# Reshaping an antibody Fv against a ferredoxin

The target is a ferredoxin from Pseudomonadota, possibly one domain of a longer protein.

Target sequence: MTLYIVAEECISCGDCLPVCPTDSIKEGAIVFEINKKTCTECNGDYDEPQCVKVCPIDNCILPLVA

Starting antibody Fv, heavy and light chains: VH: QVQLQESGPGLVKPSETLSLTCTVSGGSISERLLNWGWIRQPPGKGLEWIGSISRKRVTFYNPSLKSRVTISVDTSKNQFSLKMNSMTAADTAVYYCARAAYIYDSSRGQYSHHLFDYWGQGTLVTVSS VL: QSALTQPPSVSGAPGQRVAISCTGSSANIGAYSDVHWYQQLPRTAPKLLIYGNDIRPSGVPDRFSGSQSGTSASLVITGLQPEDEADYFCQSTDLRINAEVFGTGTKVTVL

Nothing here was tested for binding: the structures and the effects of every change were computed by a structure prediction model. Residues are numbered sequentially along each chain.

## Light Tyr32Phe with light Glu100Gln

The starting design was the first incumbent, the design against which each new variant is compared. This variant carried two light-chain changes. Tyr32, in CDR-L1, lay against Glu27 and Phe32 of the target. Glu100, in CDR-L3, had no steady contact with the target. Tyr32Phe removed a hydroxyl and kept the ring, while Glu100Gln removed a negative charge.

The variant was predicted to bind more tightly than the incumbent and took its place. Light Phe32 kept both earlier contacts and added target Ser12 and Ile30. Gln100 still had no steady contact. Elsewhere, heavy His113 gained a contact with Ser12, while heavy Leu33 lost one with Ile57. A less polar ring probably suits a patch containing Ile30, but the changes came together, so a contribution from Gln100 can't be excluded.

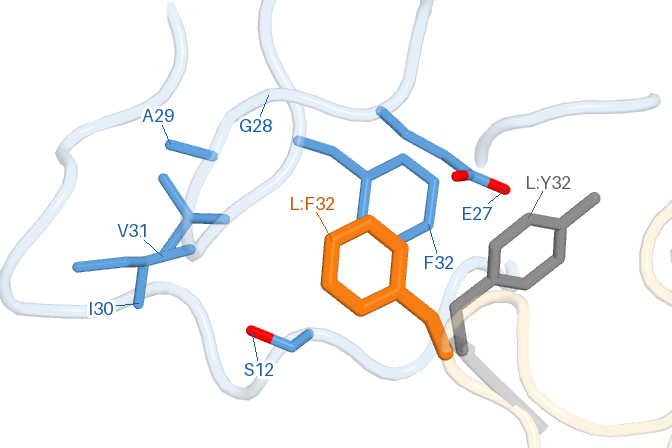
Light Tyr32Phe beside target Ser12, Glu27, Gly28, Ala29, Ile30, Val31 and Phe32, with the old side chain in gray, the new one in orange and the target residues in blue. Here and below, any dashes link polar atoms that lie close in one sampled model; the text follows the consensus of the predictions, so the two can differ.

## Heavy Tyr111Phe

Tyr111 sits in CDR-H3, where its side chain rested on target Ile11. Changing it to Phe again took away a hydroxyl and left the ring.

Predicted binding was essentially unchanged, so the incumbent stayed as it was, with Tyr111. Phe111 made the same contact with Ile11. This suggests that the ring matters here more than the hydroxyl, which had no modelled hydrogen bond to the target.

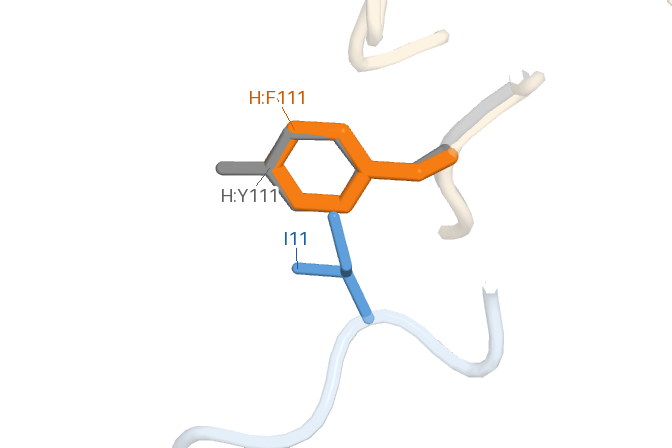
Heavy Tyr111Phe beside target Ile11.

## Heavy Val58Trp

Val58, in CDR-H2, touched target Lys53 and Val54. Trp is far larger, and it is aromatic.

This change was predicted to strengthen binding, and the variant became the new incumbent. Trp58 kept the contacts with Lys53 and Val54 and extended to Val19 and Gln50. Nearby, heavy Phe60 gained a contact with Asp15. The likely reason is size: a small side chain had left surface uncovered that a large one could reach.

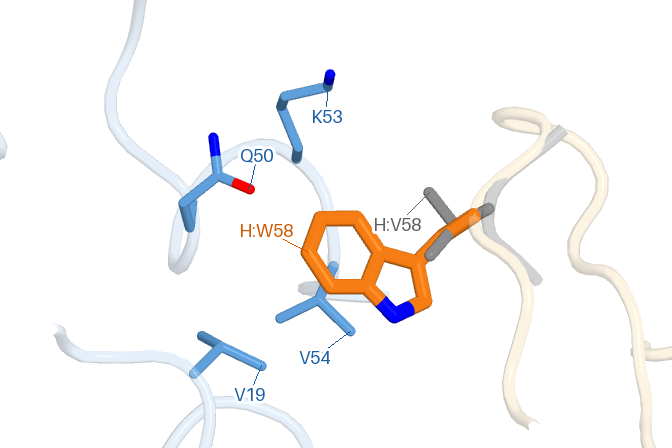
Heavy Val58Trp beside target Val19, Gln50, Lys53 and Val54.

## Heavy Tyr102Leu with heavy His114Asp

Both changes fell in CDR-H3. Tyr102 contacted target Ile11, Cys13, Asp15 and Pro56, and also hydrogen-bonded to Asp15. His114 formed a second hydrogen bond to Asp15. Leu cannot make a side-chain hydrogen bond, and Asp brings a negative charge.

The pair was predicted to destabilize the complex severely, and the incumbent was kept. Neither new side chain could be placed with confidence, so no replacement contacts can be described. Losing two hydrogen-bonding partners of Asp15 may explain the drop, but this variant can't divide the blame between them.

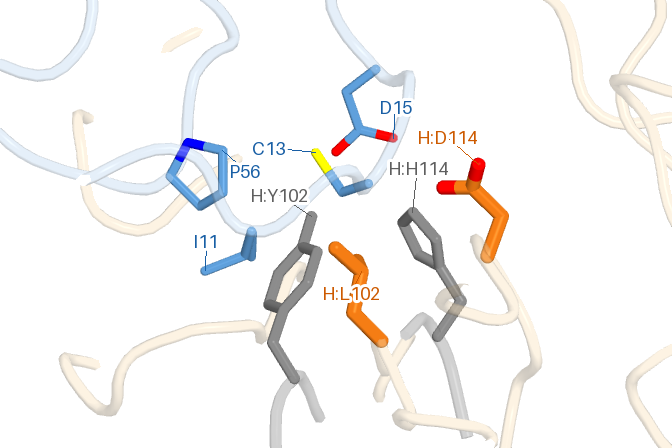
Heavy Tyr102Leu and His114Asp beside target Ile11, Cys13, Asp15 and Pro56.

## Heavy Lys56Met with light Asn98Val

In the incumbent, the side chain of heavy Lys56, in CDR-H2, hydrogen-bonded to the backbone of target Val52 and Cys55. The side chain of light Asn98, in CDR-L3, hydrogen-bonded to the backbone of Asp15 and also touched Asp15 and Pro18. Both changes swapped a polar side chain for a nonpolar one.

Predicted binding was much weaker, so neither change was carried forward. Met56 rested on Pro56 and Asp58, and Val98 on Val54. New nonpolar contacts therefore formed, but the hydrogen bonds to the target backbone were gone, which is the probable cause. Which loss cost more is unknown.

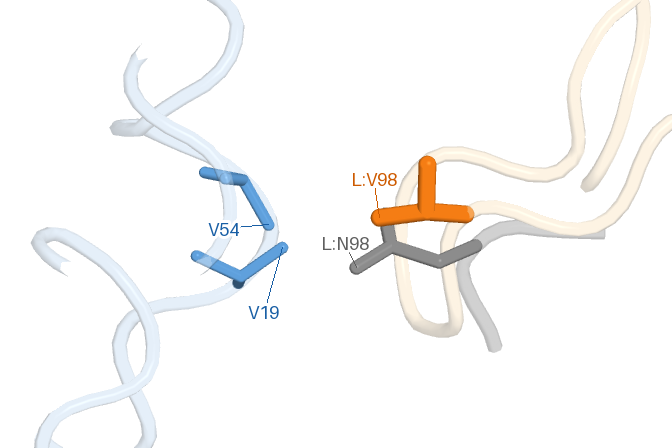
Light Asn98Val beside target Val19 and Val54, with the old binder laid onto the new pose.

## Light Leu95Pro with light Ile97Val

Both positions are in CDR-L3. Leu95 made only light contact with target Cys13, Gly14, Leu17, Pro18 and Glu27, and Ile97 grazed Pro18. Pro is more rigid than Leu, and Val is slightly smaller than Ile.

The variant was predicted to bind more weakly, and the incumbent held its place. Pro95 kept only slight contact with Leu17 and Pro18, while Val97 still grazed Pro18. Light Phe32 lost its contacts with Ser12, Ile30 and Val31. Heavy Arg55 and Lys56 gained salt bridges with Asp58, yet these did not make up the difference. The loss of nonpolar contact around Phe32 is a plausible reason, though the two changes remain entangled.

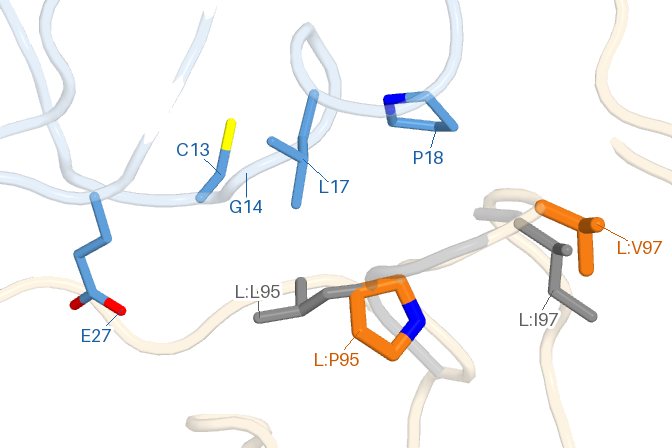
Light Leu95Pro and Ile97Val beside target Cys13, Gly14, Leu17, Pro18 and Glu27.

## Heavy Tyr102Leu

Here one half of an earlier pair was tried alone. Tyr102 still contacted target Ile11, Cys13, Asp15 and Pro56 and hydrogen-bonded to Asp15, and His114 was left in place.

Alone, the change was predicted to weaken binding greatly, and the incumbent was retained. Leu102 again had no confidently modelled position. The result shows that replacing Tyr102 with Leu is enough for a large predicted loss, even with His114 intact. Leu offers neither an aromatic ring nor a hydroxyl, and either lack could matter.

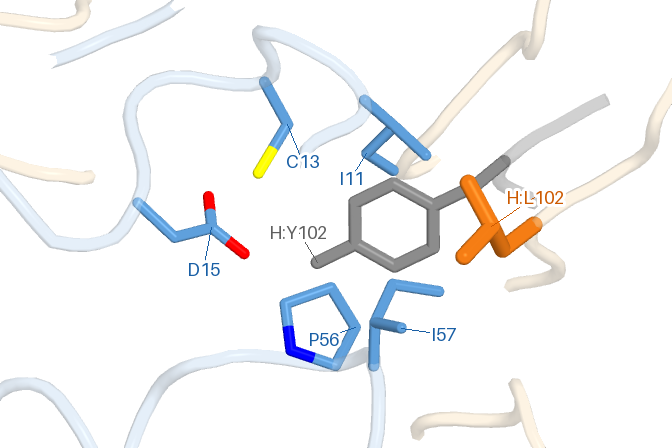
Heavy Tyr102Leu beside target Ile11, Cys13, Asp15, Pro56 and Ile57.

## Heavy Arg55Tyr with heavy Tyr102Arg

In the incumbent, Arg55 of CDR-H2 only grazed target Asp58. Tyr102 kept its contacts with Ile11, Cys13, Asp15 and Pro56 and its hydrogen bond to Asp15. The variant placed a ring at position 55 and a positive charge at 102, facing an acidic residue.

This combination was predicted to diminish binding sharply, and it was not adopted. Tyr55 touched Pro56 and hydrogen-bonded to its backbone. Arg102 formed a salt bridge with Asp15 and touched Pro56, but the contacts with Ile11 and Cys13 disappeared. Light Asn98 also lost its hydrogen bond and contact with Asp15. Charge pairing apparently could not replace what had been lost, although the two changes were not separated.

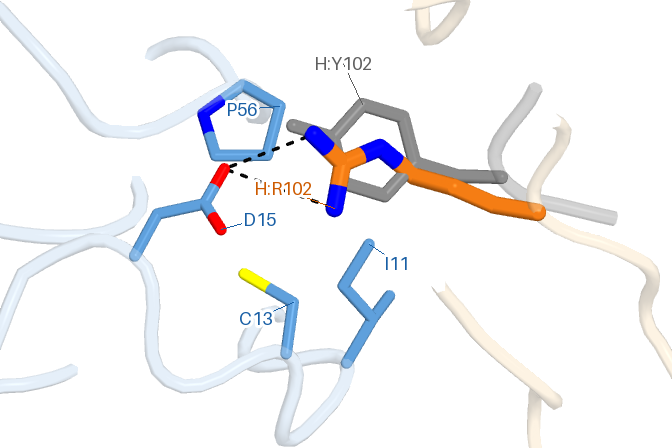
Heavy Tyr102Arg beside target Ile11, Cys13, Asp15 and Pro56.

## Heavy Phe60Tyr with light Leu95Tyr

Heavy Phe60, in CDR-H2, contacted target Asp15 and Val54. Light Leu95 lay loosely near Cys13, Gly14, Leu17, Pro18 and Glu27. Both became Tyr, which adds a hydroxyl at position 60 and a larger, more polar side chain at 95.

The incumbent survived this comparison too, since the variant was predicted to bind more weakly. Tyr60 gained a hydrogen bond to Asp15 and kept Val54, while Tyr95 rested on Leu17. Heavy Arg55 also gained a salt bridge with Asp58. Against these gains, light Phe32 again lost Ser12, Ile30 and Val31, which may account for the result. The pair doesn't show which change was responsible.

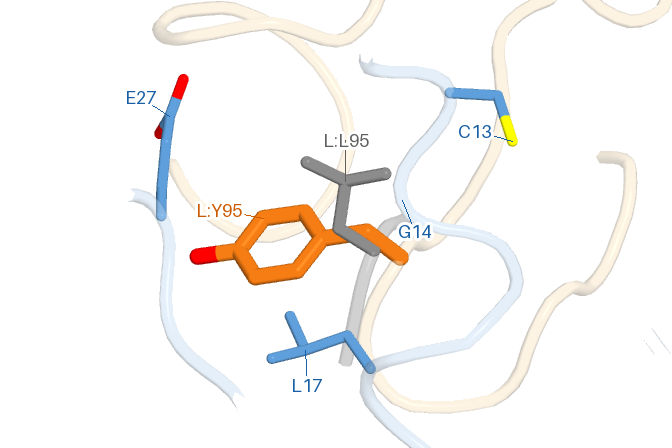
Light Leu95Tyr beside target Cys13, Gly14, Leu17 and Glu27.

## Heavy His113Arg with heavy His114Asn

These neighbors are in CDR-H3. The side chain of His113 hydrogen-bonded to the backbone of target Ile11 and touched Cys13, while His114 hydrogen-bonded to Asp15. Arg adds length and a firm positive charge. Asn is smaller than His but still polar.

The complex was predicted to be strongly destabilized, and both His residues stayed. Arg113 touched Cys13, hydrogen-bonded to its backbone and formed a salt bridge with Asp15, whereas Asn114 had no steady contact. Heavy Phe60 lost Asp15, and light Phe32 lost Ile30 and Val31. Heavy Leu33 gained Ile57, and heavy Arg55 gained a salt bridge with Asp58. The new charged contacts evidently did not compensate for the losses, but the share of each change is unresolved.

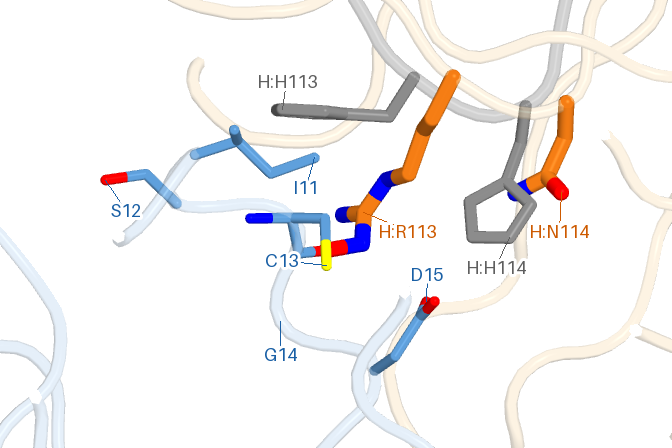
Heavy His113Arg and His114Asn beside target Ile11, Ser12, Cys13, Gly14 and Asp15.

## Heavy Tyr102Phe

Tyr102, with its contacts to target Ile11, Cys13, Asp15 and Pro56 and its hydrogen bond to Asp15, was changed to Phe. This kept the ring and removed only the hydroxyl, the same substitution tried earlier at heavy position 111.

Predicted binding was far weaker, and Tyr102 was kept. Phe102 still touched Ile11, Cys13 and Pro56, but its contact and hydrogen bond with Asp15 were gone. Because this was a single change, it points to the hydroxyl, and probably its hydrogen bond, as essential in the model.

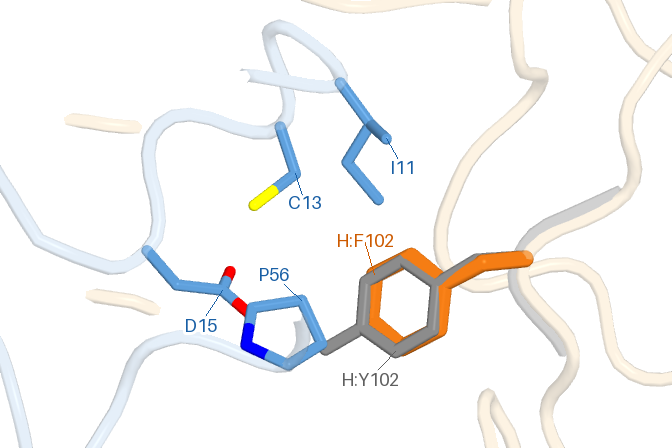
Heavy Tyr102Phe beside target Ile11, Cys13, Asp15 and Pro56.

## Heavy His113Ile with light Arg96Trp

Heavy His113 held its side-chain hydrogen bond to the backbone of target Ile11 and its contact with Cys13. Light Arg96, in CDR-L3, only brushed Pro18. Ile113 would be nonpolar, and Trp96 large and aromatic.

The variant was predicted to bind much more weakly, and the incumbent was unchanged. Ile113 kept Cys13 but lost the hydrogen bond, while Trp96 brushed Pro18 much as Arg96 had. The missing hydrogen bond is the clearest difference in the contacts, though an effect from Trp96 can't be ruled out.

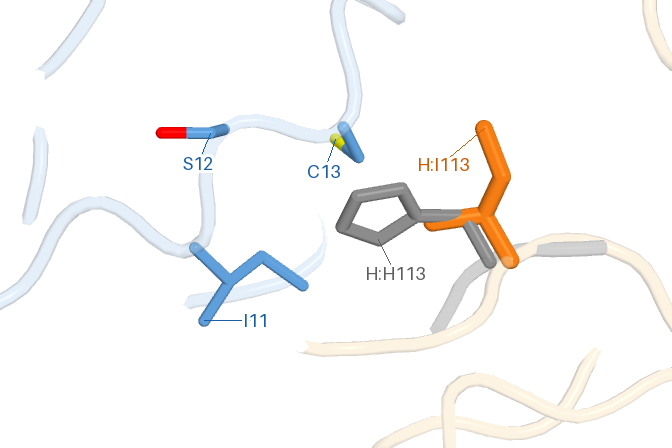
Heavy His113Ile beside target Ile11, Ser12 and Cys13.

## Light Leu95Ala

Leu95 had loose contacts with target Cys13, Gly14, Leu17, Pro18 and Glu27. Ala cut the side chain back to a single methyl group, with no other change.

This was predicted to weaken binding, so Leu95 remained. Ala95 only grazed Pro18, and light Phe32 once more lost Ser12, Ile30 and Val31. Heavy Leu33 gained Ile57, and heavy Arg55 and Lys56 gained salt bridges with Asp58, without rescuing the variant. Leu95 thus seems to matter more than its own loose contacts suggest, perhaps because its bulk helps to keep Phe32 in place.

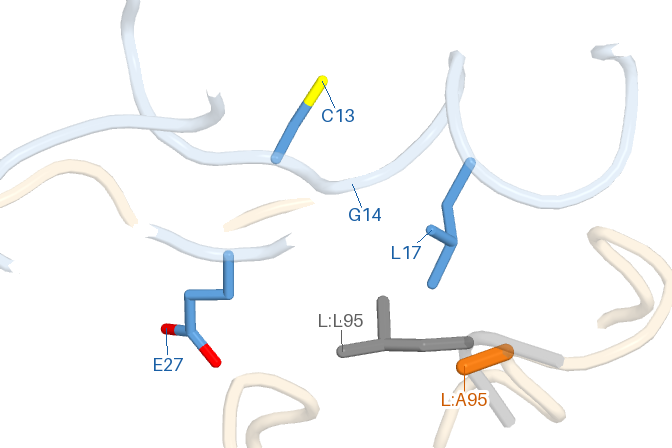
Light Leu95Ala beside target Cys13, Gly14, Leu17 and Glu27.

## Light Phe32Leu

Light Phe32, introduced in the first variant, now contacted target Ser12, Glu27, Ile30, Val31 and Phe32. Leu is also nonpolar, but it is smaller and has no aromatic ring.

The change was predicted to diminish binding, and Phe32 was kept. Leu32 touched only Glu27 and the target's own Phe32. Salt bridges from heavy Arg55 and Lys56 to Asp58 appeared here as well, again without offsetting the loss. The smaller side chain probably covers too little of this patch.

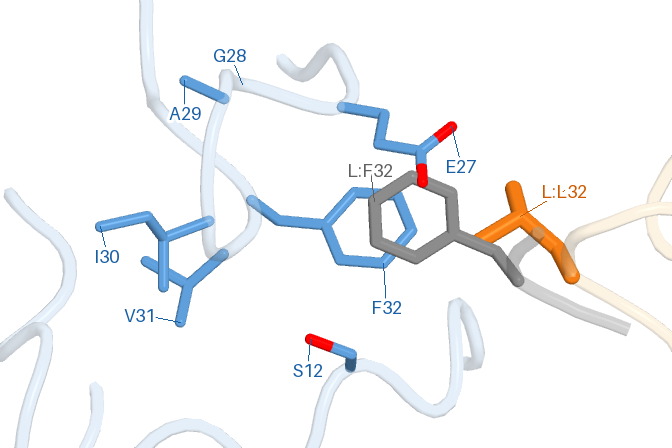
Light Phe32Leu beside target Ser12, Glu27, Gly28, Ala29, Ile30, Val31 and Phe32.

## Light Ile97Tyr

Light Ile97, in CDR-L3, made only slight contact with target Pro18. Tyr is larger, aromatic and more polar.

Predicted binding stayed about the same, and the incumbent, with Ile97, was kept. Tyr97 also did no more than graze Pro18. The extra size found no new contact, which fits the flat result.

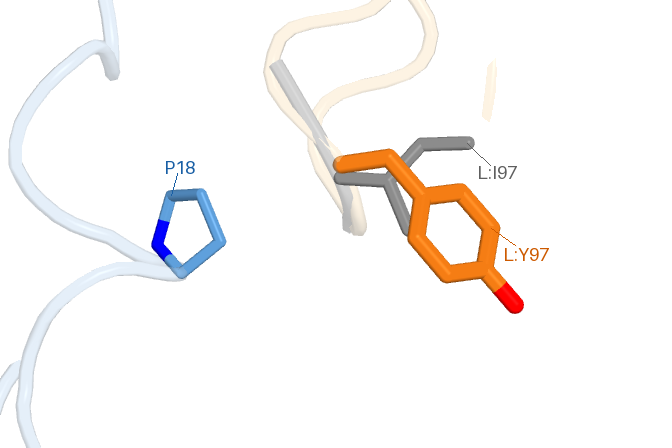
Light Ile97Tyr beside target Pro18.

## Heavy Tyr111Asn

Heavy Tyr111 returned to the test, its ring still resting on target Ile11. Asn is small and polar, with no ring.

This variant was predicted to bind far more weakly, and Tyr111 stayed. Asn111 could not be placed confidently. Set beside the near-neutral change to Phe, the result suggests that the aromatic ring against Ile11 is what counts.

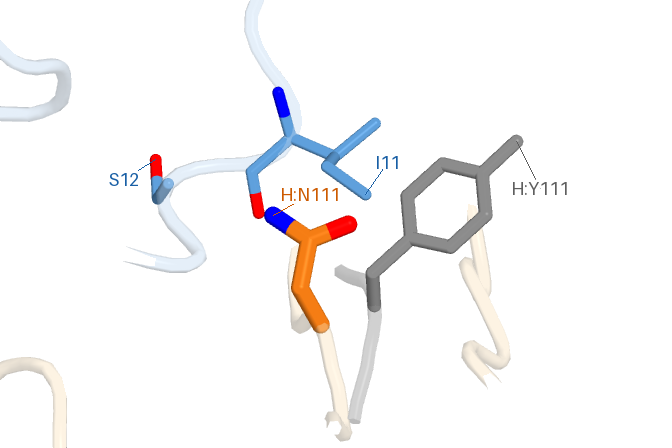
Heavy Tyr111Asn beside target Ile11 and Ser12, with the variant laid onto the earlier design's pose.

## Heavy Leu33Ala with light Phe32Pro

Heavy Leu33, in CDR-H1, lightly touched target Pro56 and Ile57. Light Phe32 covered Ser12, Glu27, Ile30, Val31 and Phe32. Both changes reduced nonpolar bulk, and Pro also removed the aromatic ring.

The pair was predicted to destabilize the complex greatly, and the incumbent stood. Ala33 kept slight contact with Pro56 alone, and Pro32 touched only Cys13 and the target's Phe32. Heavy Phe60 lost Asp15, while heavy Arg55 and Lys56 gained salt bridges with Asp58. Lost nonpolar coverage is the likely cause, but the two positions were not tested apart here.

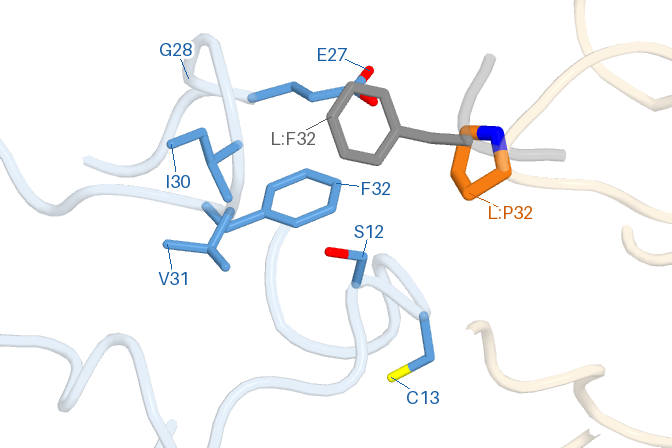
Light Phe32Pro beside target Ser12, Cys13, Glu27, Gly28, Ile30, Val31 and Phe32.

## The final design

The last incumbent, and the best design overall, carries heavy Val58Trp, light Tyr32Phe and light Glu100Gln. It was predicted to bind far more tightly than the starting design, and its modelled interface is moderately confident.

Final antibody Fv, heavy and light chains: VH: QVQLQESGPGLVKPSETLSLTCTVSGGSISERLLNWGWIRQPPGKGLEWIGSISRKRWTFYNPSLKSRVTISVDTSKNQFSLKMNSMTAADTAVYYCARAAYIYDSSRGQYSHHLFDYWGQGTLVTVSS VL: QSALTQPPSVSGAPGQRVAISCTGSSANIGAFSDVHWYQQLPRTAPKLLIYGNDIRPSGVPDRFSGSQSGTSASLVITGLQPEDEADYFCQSTDLRINAQVFGTGTKVTVL

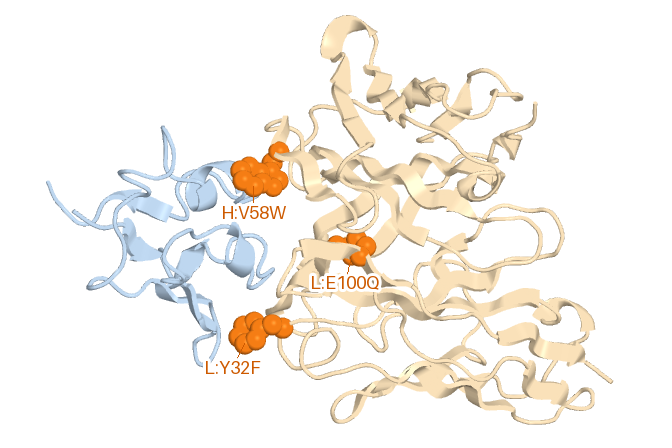
The whole final complex, with the target in pale blue, the binder in pale orange and the side chains that differ from the start as orange spheres.

## What this ferredoxin surface favors in a binder

The predictions favor Tyr at heavy 102 above all. It needs its ring against Ile11, Cys13 and Pro56 and its hydroxyl for Asp15. Phe and Leu each failed badly alone, and Arg did so alongside another change.

Heavy 111 favors an aromatic side chain against Ile11: Tyr and Phe were equivalent, and Asn was much worse. Heavy 58 favors the broad, nonpolar surface of Trp over Val. Light 32 favors Phe, which spans Ser12 to Phe32 on the target. Leu was worse alone, while the evidence against Tyr and Pro comes from paired changes.

Light 95 favors Leu. Ala was worse alone, Pro and Tyr were worse in pairs, and all three variants lost part of the contact made by light Phe32. Light 97 is more forgiving, since Ile and Tyr performed alike.

Other advice is less certain. Keeping His at heavy 113 and 114 is favored, as is keeping Lys at heavy 56 and Asn at light 98 for their hydrogen bonds to the target backbone, but these were changed only in combinations. Finally, extra salt bridges are a poor guide by themselves: those with Asp58 appeared in several weaker variants. The predictions favor preserving the polar contacts around Asp15 and the nonpolar coverage beside them before adding charge.